Side-chain recognition between a nanobody and a bacterial toxin-antitoxin translational repressor

The target is the cytotoxic translational repressor of a bacterial toxin-antitoxin stability system, with the sequence: MDVIWQPKAVKQLKKIGDRSIQQRLLGASHGLAEFDSCSNIKPMVGHKYTHRFRVGDWRLLLNVFEEISIVSIEEVKKRDEHTY

The starting binder is a nanobody of 119 residues: EVQLVESGGGLVQAGGSLRLSCAASGFTDDIDLMGWYRQAPGKQRVVVASILGDNLNYYPDSVKGRFTISRDNAKNTVYLQMNSLKPEDTAVYYCAKREEVGNIVLAHWGQGTQVTVSS

Here is the predicted structure of the unmutated complex.
């Protein structure tokens, strides 16, 4: 699969103030090239995005286009946003 | 016309060093994520380094500590410094960039440069 970071997701990644988290997210995203072998991916029913990918306390929100072999990274969100 | 041009490949003895260059031209987007990939005969193309902005880098364990990605924004060029080279580093090395065209983000690949590491 071809893994593509969308501009919004790149901006969200850059806004994270912790460089080690940024590196972990960037590194983990390369594993999405082998989407069928990835653990920690779940479909999102009734959502504008097709899947979510968990990396520690963070998640990448994805659109997965299997017919054209693209994994599009649409957003970067912290997993525990519900407390605020 | 968008172009990625790799250079710096060649034949080197094990333990030696090479510096690859990837000159980018014709891109109009703000996406600054670039990477180096390699493909050995009969194997899949795999990432060996990526860089976002000036200094956010990723390396797989197979090359960590030996390979360094860097960029020169004034020249629109990304480099891969390869040290302590091993025969298993033998591959065609490609650079890649993502380009935003309207609502679509596309992957662009260079033509590749051969790196051969002899024992």
């Amino acid at each position: 699969m071809d893994v593509i970071w969308q501009p919004k997701a790149v901006k969200q990644l850059k806004k994270i103030g912790d460089r080690s988290i940024q590196q972990r997210l960037l590194g983990a995203s390369h594993g999405l090239a082998e989407f069928d072998s990835c653990s920690n991916i779940k479909p999102m029913v009734g959502h504008k995005y097709t899947h979510r990918f968990r990396v520690g306390d963070w998640r990448l929100l994805l659109n997965v286009f299997e017919e054209i072999s693209i994994v599009s990274i649409e957003e970067v969100k912290k997993r525990d946003e519900h407390t605020y | 016309e968008v172009q990625l041009v790799e250079s710096g490949g060649g034949l080197v003895q094990a333990g030696g060093s090479l510096r690859l260059s990837c000159a980018a031209s014709g891109f109009t987007d703000d996406i600054d994520l670039m990477g180096w990939y390699r493909q050995a005969p009969g194997k899949q193309r795999v990432v060996v380094a990526s860089i976002l902005g000036d200094n956010l880098n990723y390396y797989p364990d197979s090359v960590k500590g030996r390979f360094t990605i860097s960029r020169d924004n004034a020249k629109n060029t990304v480099y891969l410094q390869m040290n302590s080279l091993k025969p298993e580093d033998t591959a065609v090395y490609y650079c890649a960039k993502r380009e935003e065209v309207g609502n679509i983000v596309l992957a662009h690949w260079g033509q590749g440069t051969q790196v051969t590491v002899s024992s």

Residues are numbered sequentially along each chain, without an antibody numbering scheme. All structures and effects described here come from comparing computed models, and none is measured.

The site has a strand region, target Asp2 to Trp5, which leads through Gln6 to a helical surface bearing Pro7, Val10, Leu13 and Lys14. A further helical stretch presents Arg19, Gln22, Gln23, Leu26, Gly27 and His30. The nanobody's CDR3 lies against the strand, its CDR1 reaches target Trp5 and Lys14, and its CDR2 covers much of the helical surface. Each variant is made from the baseline, the best design so far, and compared with it.

For the Ser50His variant, in CDR2, binding to the target probably deteriorates sharply. Binder Ser50 forms a hydrogen bond with target His30, whereas with histidine the nanobody cannot be placed reliably on the target. A likely reason is that a ring does not fit where a small hydroxyl group sits comfortably. Serine stays.

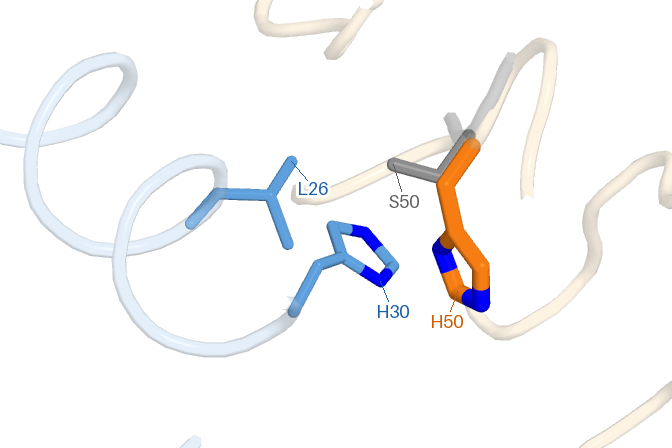
Ser50His laid onto the earlier pose near target Leu26 and His30, with the old side chain gray, the new one orange and target residues blue. These views use one predicted model apiece and draw its polar contacts as dashes; a bond that most other predictions lack is treated as absent in the text.

The binder bearing Leu56Val, also in CDR2, is predicted to engage the target far more tightly than the baseline does. Leucine lies against target Gln22, Gln23 and Leu26. Valine keeps only the two glutamines, and binder Leu52 loses its contact with target Val10. The contacts therefore do not explain the gain, although a shorter, less flexible side chain may settle more easily against the helix. Val56 enters the baseline.

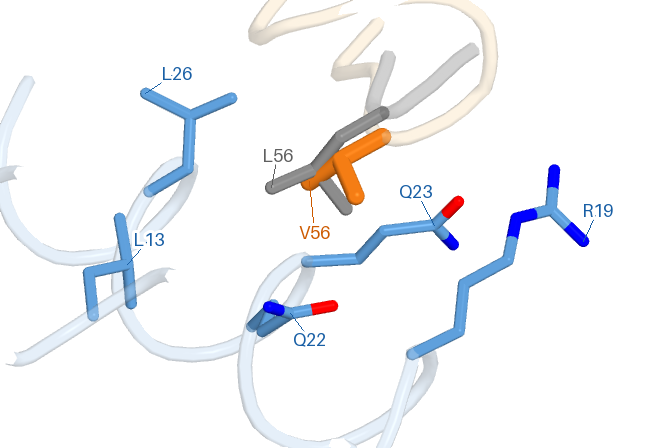
Leu56Val with target Leu13, Arg19, Gln22, Gln23 and Leu26.

The expected effect of the neighbouring Asn55Thr substitution on affinity is strongly detrimental. Binder Asn55 is linked to target Arg19 by a backbone hydrogen bond, while threonine rests against target His30 in a different binding pose. Branching close to the main chain may disfavor the loop shape that presents this bond. Asparagine is retained.

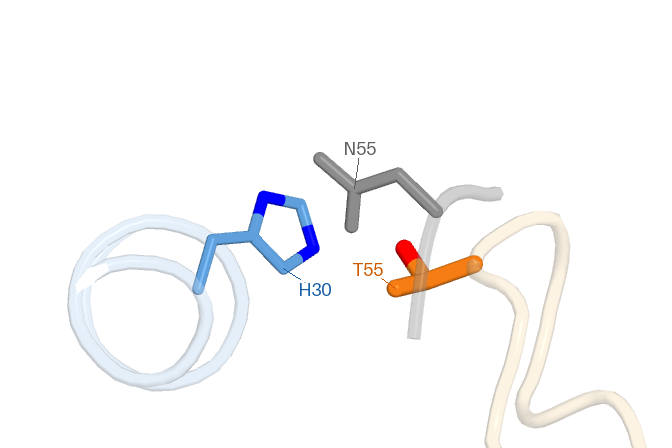
Asn55Thr beside target His30, with the old binder laid onto the new pose.

Swapped into the baseline together, Ile31Phe in CDR1 and Asn55Ala impair predicted binding. Phenylalanine reaches target Val10, where isoleucine has no steady contact, but alanine loses the hydrogen bond to target Arg19 and only grazes that residue. The salt bridge from binder Asp32 to target Lys14 also goes, as does the hydrogen bond from binder Arg98 to the backbone of target Trp5. The polar losses seem to outweigh the added packing, though neither substitution can be blamed alone. Both are set aside.

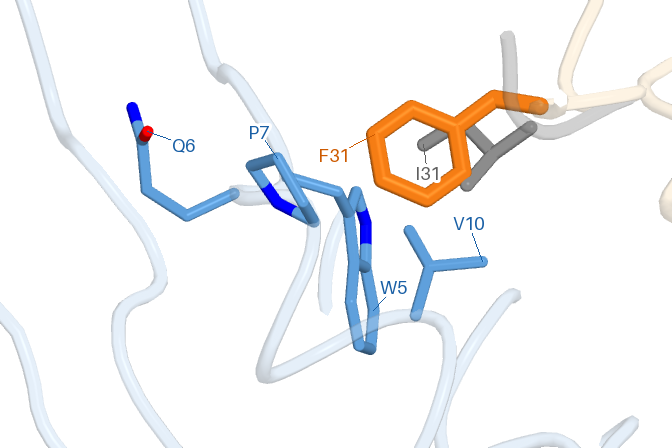
Ile31Phe with target Trp5, Gln6, Pro7 and Val10.

With Asn57His, in CDR2, binding probably deteriorates. Both residues make only glancing contact with target Arg19, Gln23 and Leu26, so the contacts offer no explanation for the loss. The baseline keeps Asn57.

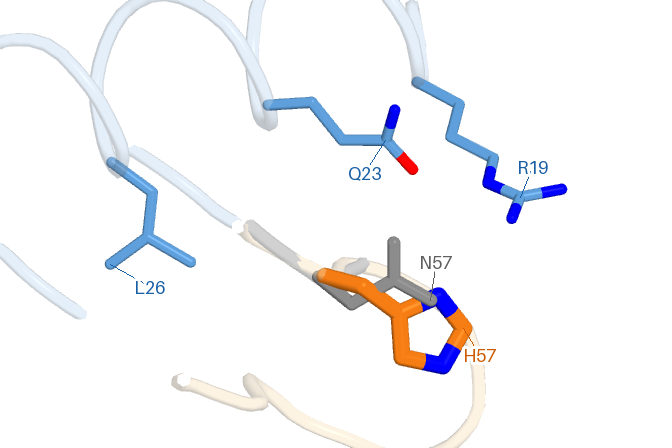
Asn57His with target Arg19, Gln23 and Leu26.

The binder bearing Ile31Trp is expected to hold the target about as tightly as the baseline does. Neither side chain makes a lasting contact from this CDR1 position, which suggests that the extra hydrophobic surface finds little to bury itself against. The substitution is not carried forward.

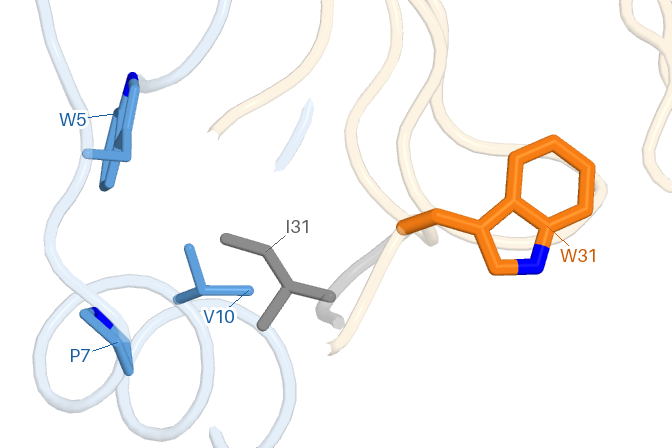
Ile31Trp with target Trp5, Pro7 and Val10.

The computed effect of Arg98Gln, in CDR3, on affinity is beneficial. Arginine forms a hydrogen bond to the backbone of target Trp5, and glutamine preserves that bond while also packing against the tryptophan. A shorter, neutral side chain plausibly satisfies the strand backbone without the cost of partly burying a charge. Gln98 joins Val56 in the baseline.

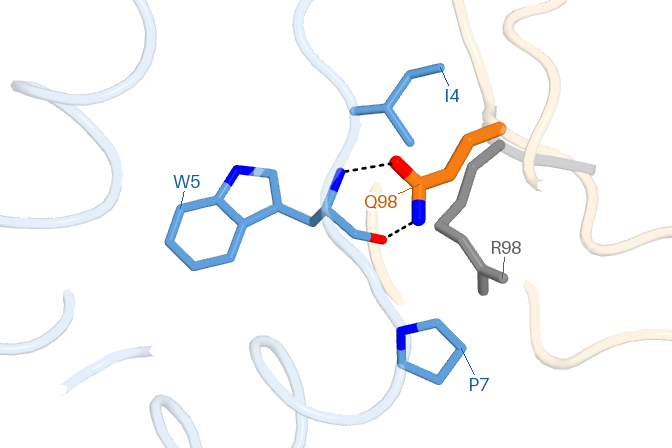
Arg98Gln with target Ile4, Trp5 and Pro7.

Introduced into CDR2, Leu52Tyr greatly impairs modelled binding. Leucine touches target Leu13, and tyrosine extends across Val10, Leu13 and Lys14. Binder Val105 gains a contact with target Pro7, but the salt bridge from binder Asp32 to target Lys14 is lost. That loss may contribute, as may a hydroxyl group poorly accommodated among nonpolar side chains. Leucine stays.

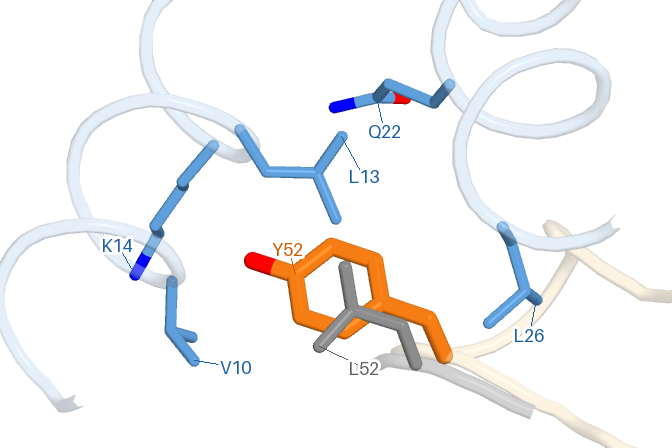
Leu52Tyr with target Val10, Leu13, Lys14, Gln22 and Leu26.

For the variant combining Val105Tyr and Ala107Leu in CDR3, binding probably improves. In the baseline, binder Val105 contacts only target Ile4, whereas tyrosine lies along Ile4, Gln6 and Pro7. Binder Ala107 scarcely reaches target Asp2 and Ile4, and leucine packs against both. The larger side chains appear to cover the strand region more fully, although this variant does not separate their contributions. Both are carried forward.

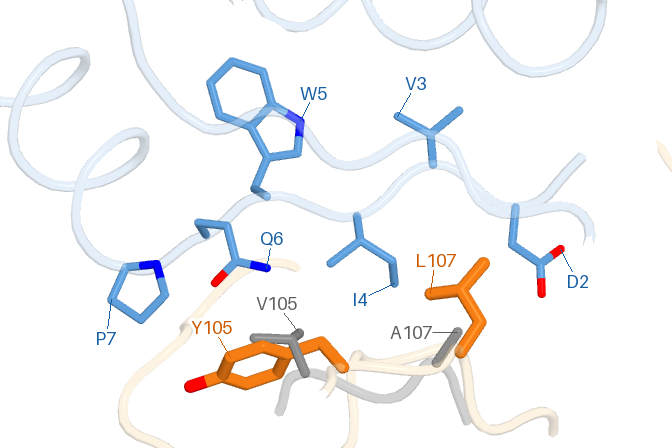
Val105Tyr and Ala107Leu with the target segment from Asp2 to Pro7.

The binder bearing Gln98Ile is predicted to engage the target far less tightly than the baseline does. Glutamine here contacts target Ile4 and Trp5 and bonds to the Trp5 backbone, while the isoleucine variant has no dependable binding pose. Arginine and glutamine can both donate a side-chain hydrogen bond and isoleucine cannot, which points to this bond as an anchor. Gln98 remains.

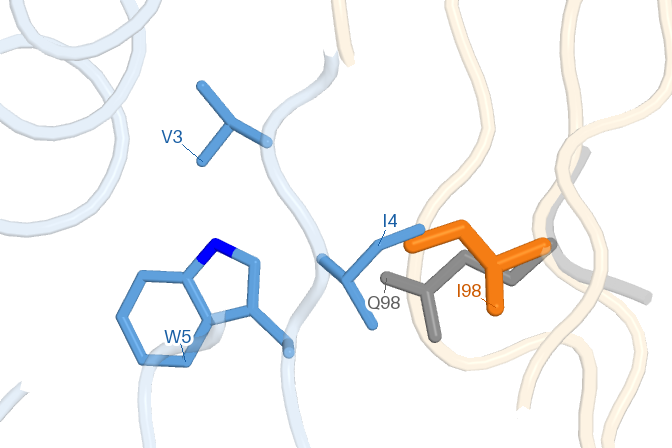
Gln98Ile laid onto the earlier pose, with target Val3, Ile4 and Trp5.

The joint effect of Tyr58Trp in CDR2 and Leu107Tyr on predicted affinity is strongly detrimental. Tryptophan meets the same target residues as binder Tyr58, namely Leu26, Gly27 and His30. At position 107, leucine's packing against target Asp2 and Ile4 gives way to faint contact with Val3 and Ile4. Binder Asn57 gains a hydrogen bond to target Gln23, and binder Asn55 stops packing against target Arg19. Either larger side chain could be a poor fit, and neither is kept.

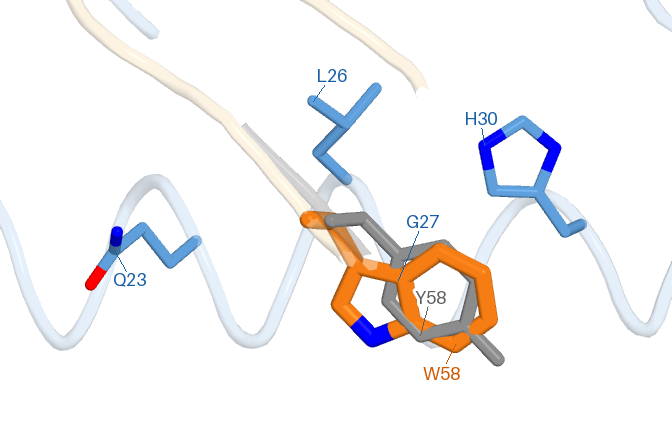
Tyr58Trp with target Gln23, Leu26, Gly27 and His30.

Swapped into the baseline, the reversion Leu107Ala does not appreciably alter predicted binding. Alanine keeps the contact with target Asp2 and gives up Ile4, and binder Tyr105 loses its contact with target Gln6. Since leucine is dispensable, the earlier gain from the CDR3 pair probably comes mainly from Tyr105. The baseline continues with Leu107.

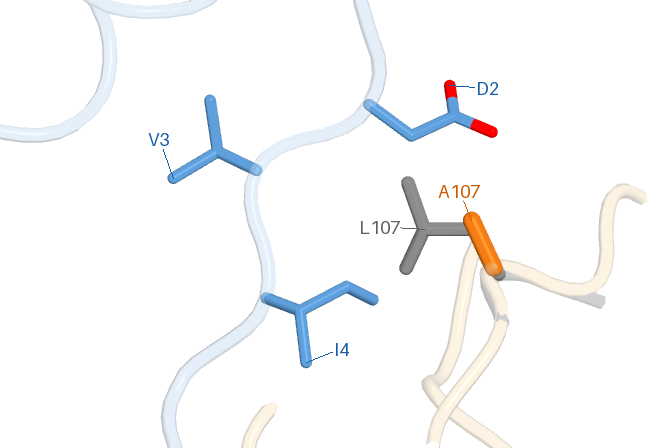
Leu107Ala with target Asp2, Val3 and Ile4.

For the Leu52Trp variant, binding probably persists about unchanged. Tryptophan adds target Val10, Lys14 and Gln22 to leucine's contact with Leu13. In exchange, binder Asp32 loses its salt bridge to target Lys14, binder Asn57 its backbone hydrogen bond to target Gln23, and binder Tyr105 its contact with target Gln6. Tyrosine at position 52 breaks the same salt bridge and fares far worse, so neither that loss nor bulk alone accounts for its result. The broader indole may repay the disruption where the phenol does not. Leu52 is retained.

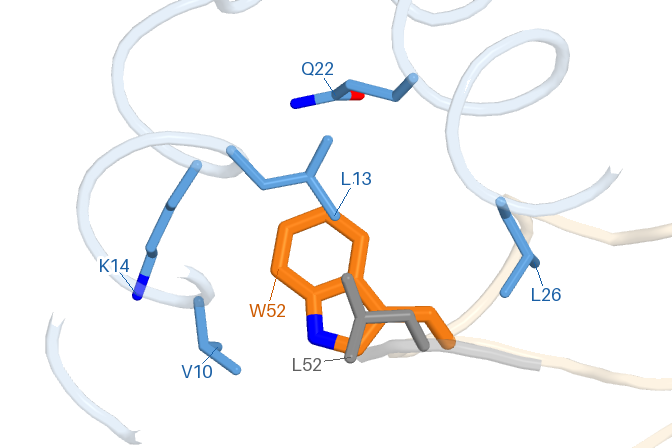
Leu52Trp with target Val10, Leu13, Lys14, Gln22 and Leu26.

The binder bearing Asn55Gln is expected to hold the target less tightly than the baseline does. Asparagine's backbone hydrogen bond and packing with target Arg19 dwindle to a marginal contact. Binder Asp32 loses its salt bridge, and binder Asn57 trades its backbone hydrogen bond with target Gln23 for another hydrogen bond to the same residue. Because the amide is conserved, asparagine's length or backbone preferences seem to be what matters, consistent with the threonine and alanine variants. Asn55 stays.

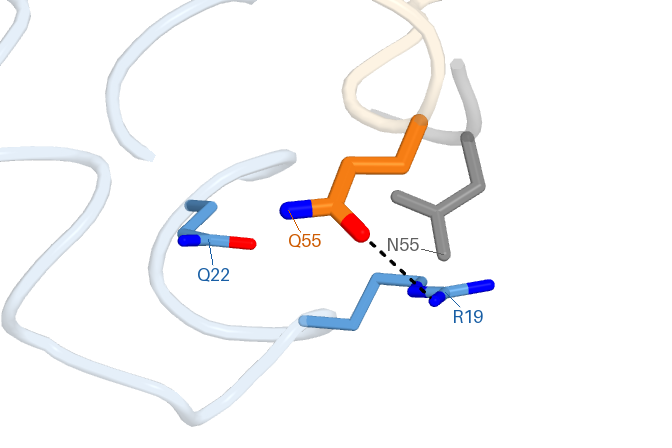
Asn55Gln with target Arg19 and Gln22.

Essentially no effect on affinity is expected from Tyr105Phe. Both rings lie against target Ile4, Gln6 and Pro7, suggesting that the aromatic surface does the work and the hydroxyl adds little. The baseline keeps tyrosine.

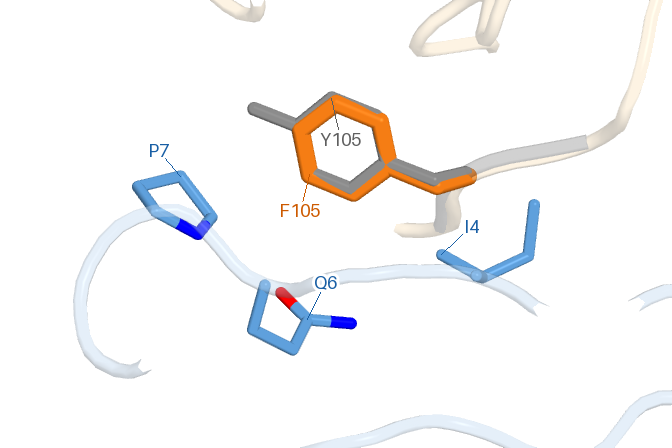
Tyr105Phe with target Ile4, Gln6 and Pro7.

Introduced together, Tyr58Gln and Tyr105Glu severely impair computed binding. Glutamine at 58 keeps target Leu26 and Gly27 but exchanges His30 for Gln23. Glutamate at 105 keeps target Ile4 and loses Gln6 and Pro7. New packing of binder Leu52 against target Lys14 and a hydrogen bond from binder Asn57 to target Gln23 do not compensate. Replacing two flat rings with flexible polar groups probably leaves nonpolar surface poorly covered, though the share of each is unknown. Neither is adopted.

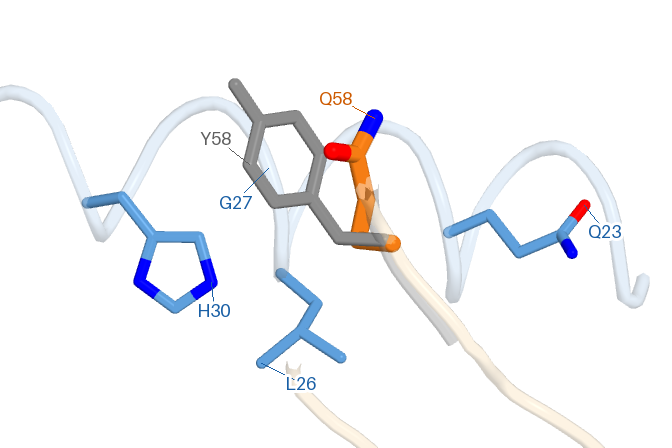
Tyr58Gln with target Gln23, Leu26, Gly27 and His30.

The best design of the series carries Leu56Val, Arg98Gln, Val105Tyr and Ala107Leu. Its interface is modelled with confidence, and it is predicted to bind far better than the starting nanobody. Its sequence is: EVQLVESGGGLVQAGGSLRLSCAASGFTDDIDLMGWYRQAPGKQRVVVASILGDNVNYYPDSVKGRFTISRDNAKNTVYLQMNSLKPEDTAVYYCAKQEEVGNIYLLHWGQGTQVTVSS

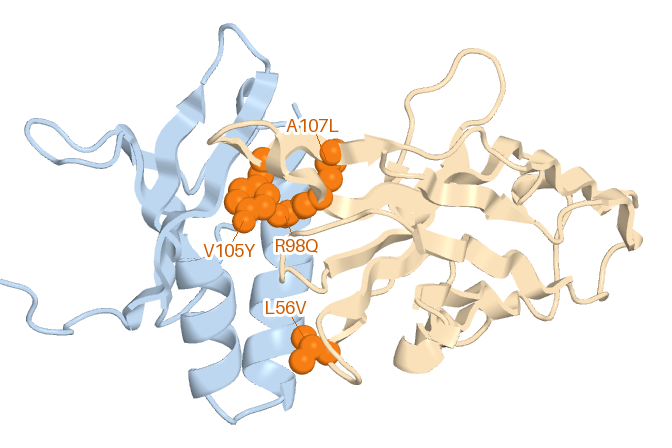
The final complex, with the target pale blue, the binder pale orange and the side chains that differ from the start as orange spheres.

Along the target's strand region, the predictions favor a hydrogen-bond donor at binder position 98 for the backbone of target Trp5, with glutamine ahead of arginine. They also favor an aromatic ring, tyrosine or phenylalanine, at binder position 105 over target Ile4, Gln6 and Pro7. Binder position 107 accepts leucine or alanine.

On the helical surface they favor compact binder residues: Ser50 at target His30, Asn55 at target Arg19, and Val56 and Asn57 around target Gln23. Binder position 52 takes leucine or tryptophan against target Leu13. The best model also retains binder Tyr58 over target Leu26, Gly27 and His30, although its replacements are tested only in pairs. Binder Ile31 lies against target Pro7 and Val10 in that model, and enlarging it shows no benefit. The salt bridge from binder Asp32 to target Lys14, and the packing of binder Leu33 and Val47 against target Trp5 and His30 respectively, complete the interface but are not probed directly.

The predictions disfavor histidine at binder position 50 or 57, tyrosine at 52, isoleucine at 98, and every tested variant lacking Asn55. In these models, added bulk helps where it covers the strand region, and brings no gain where it displaces the existing polar contacts.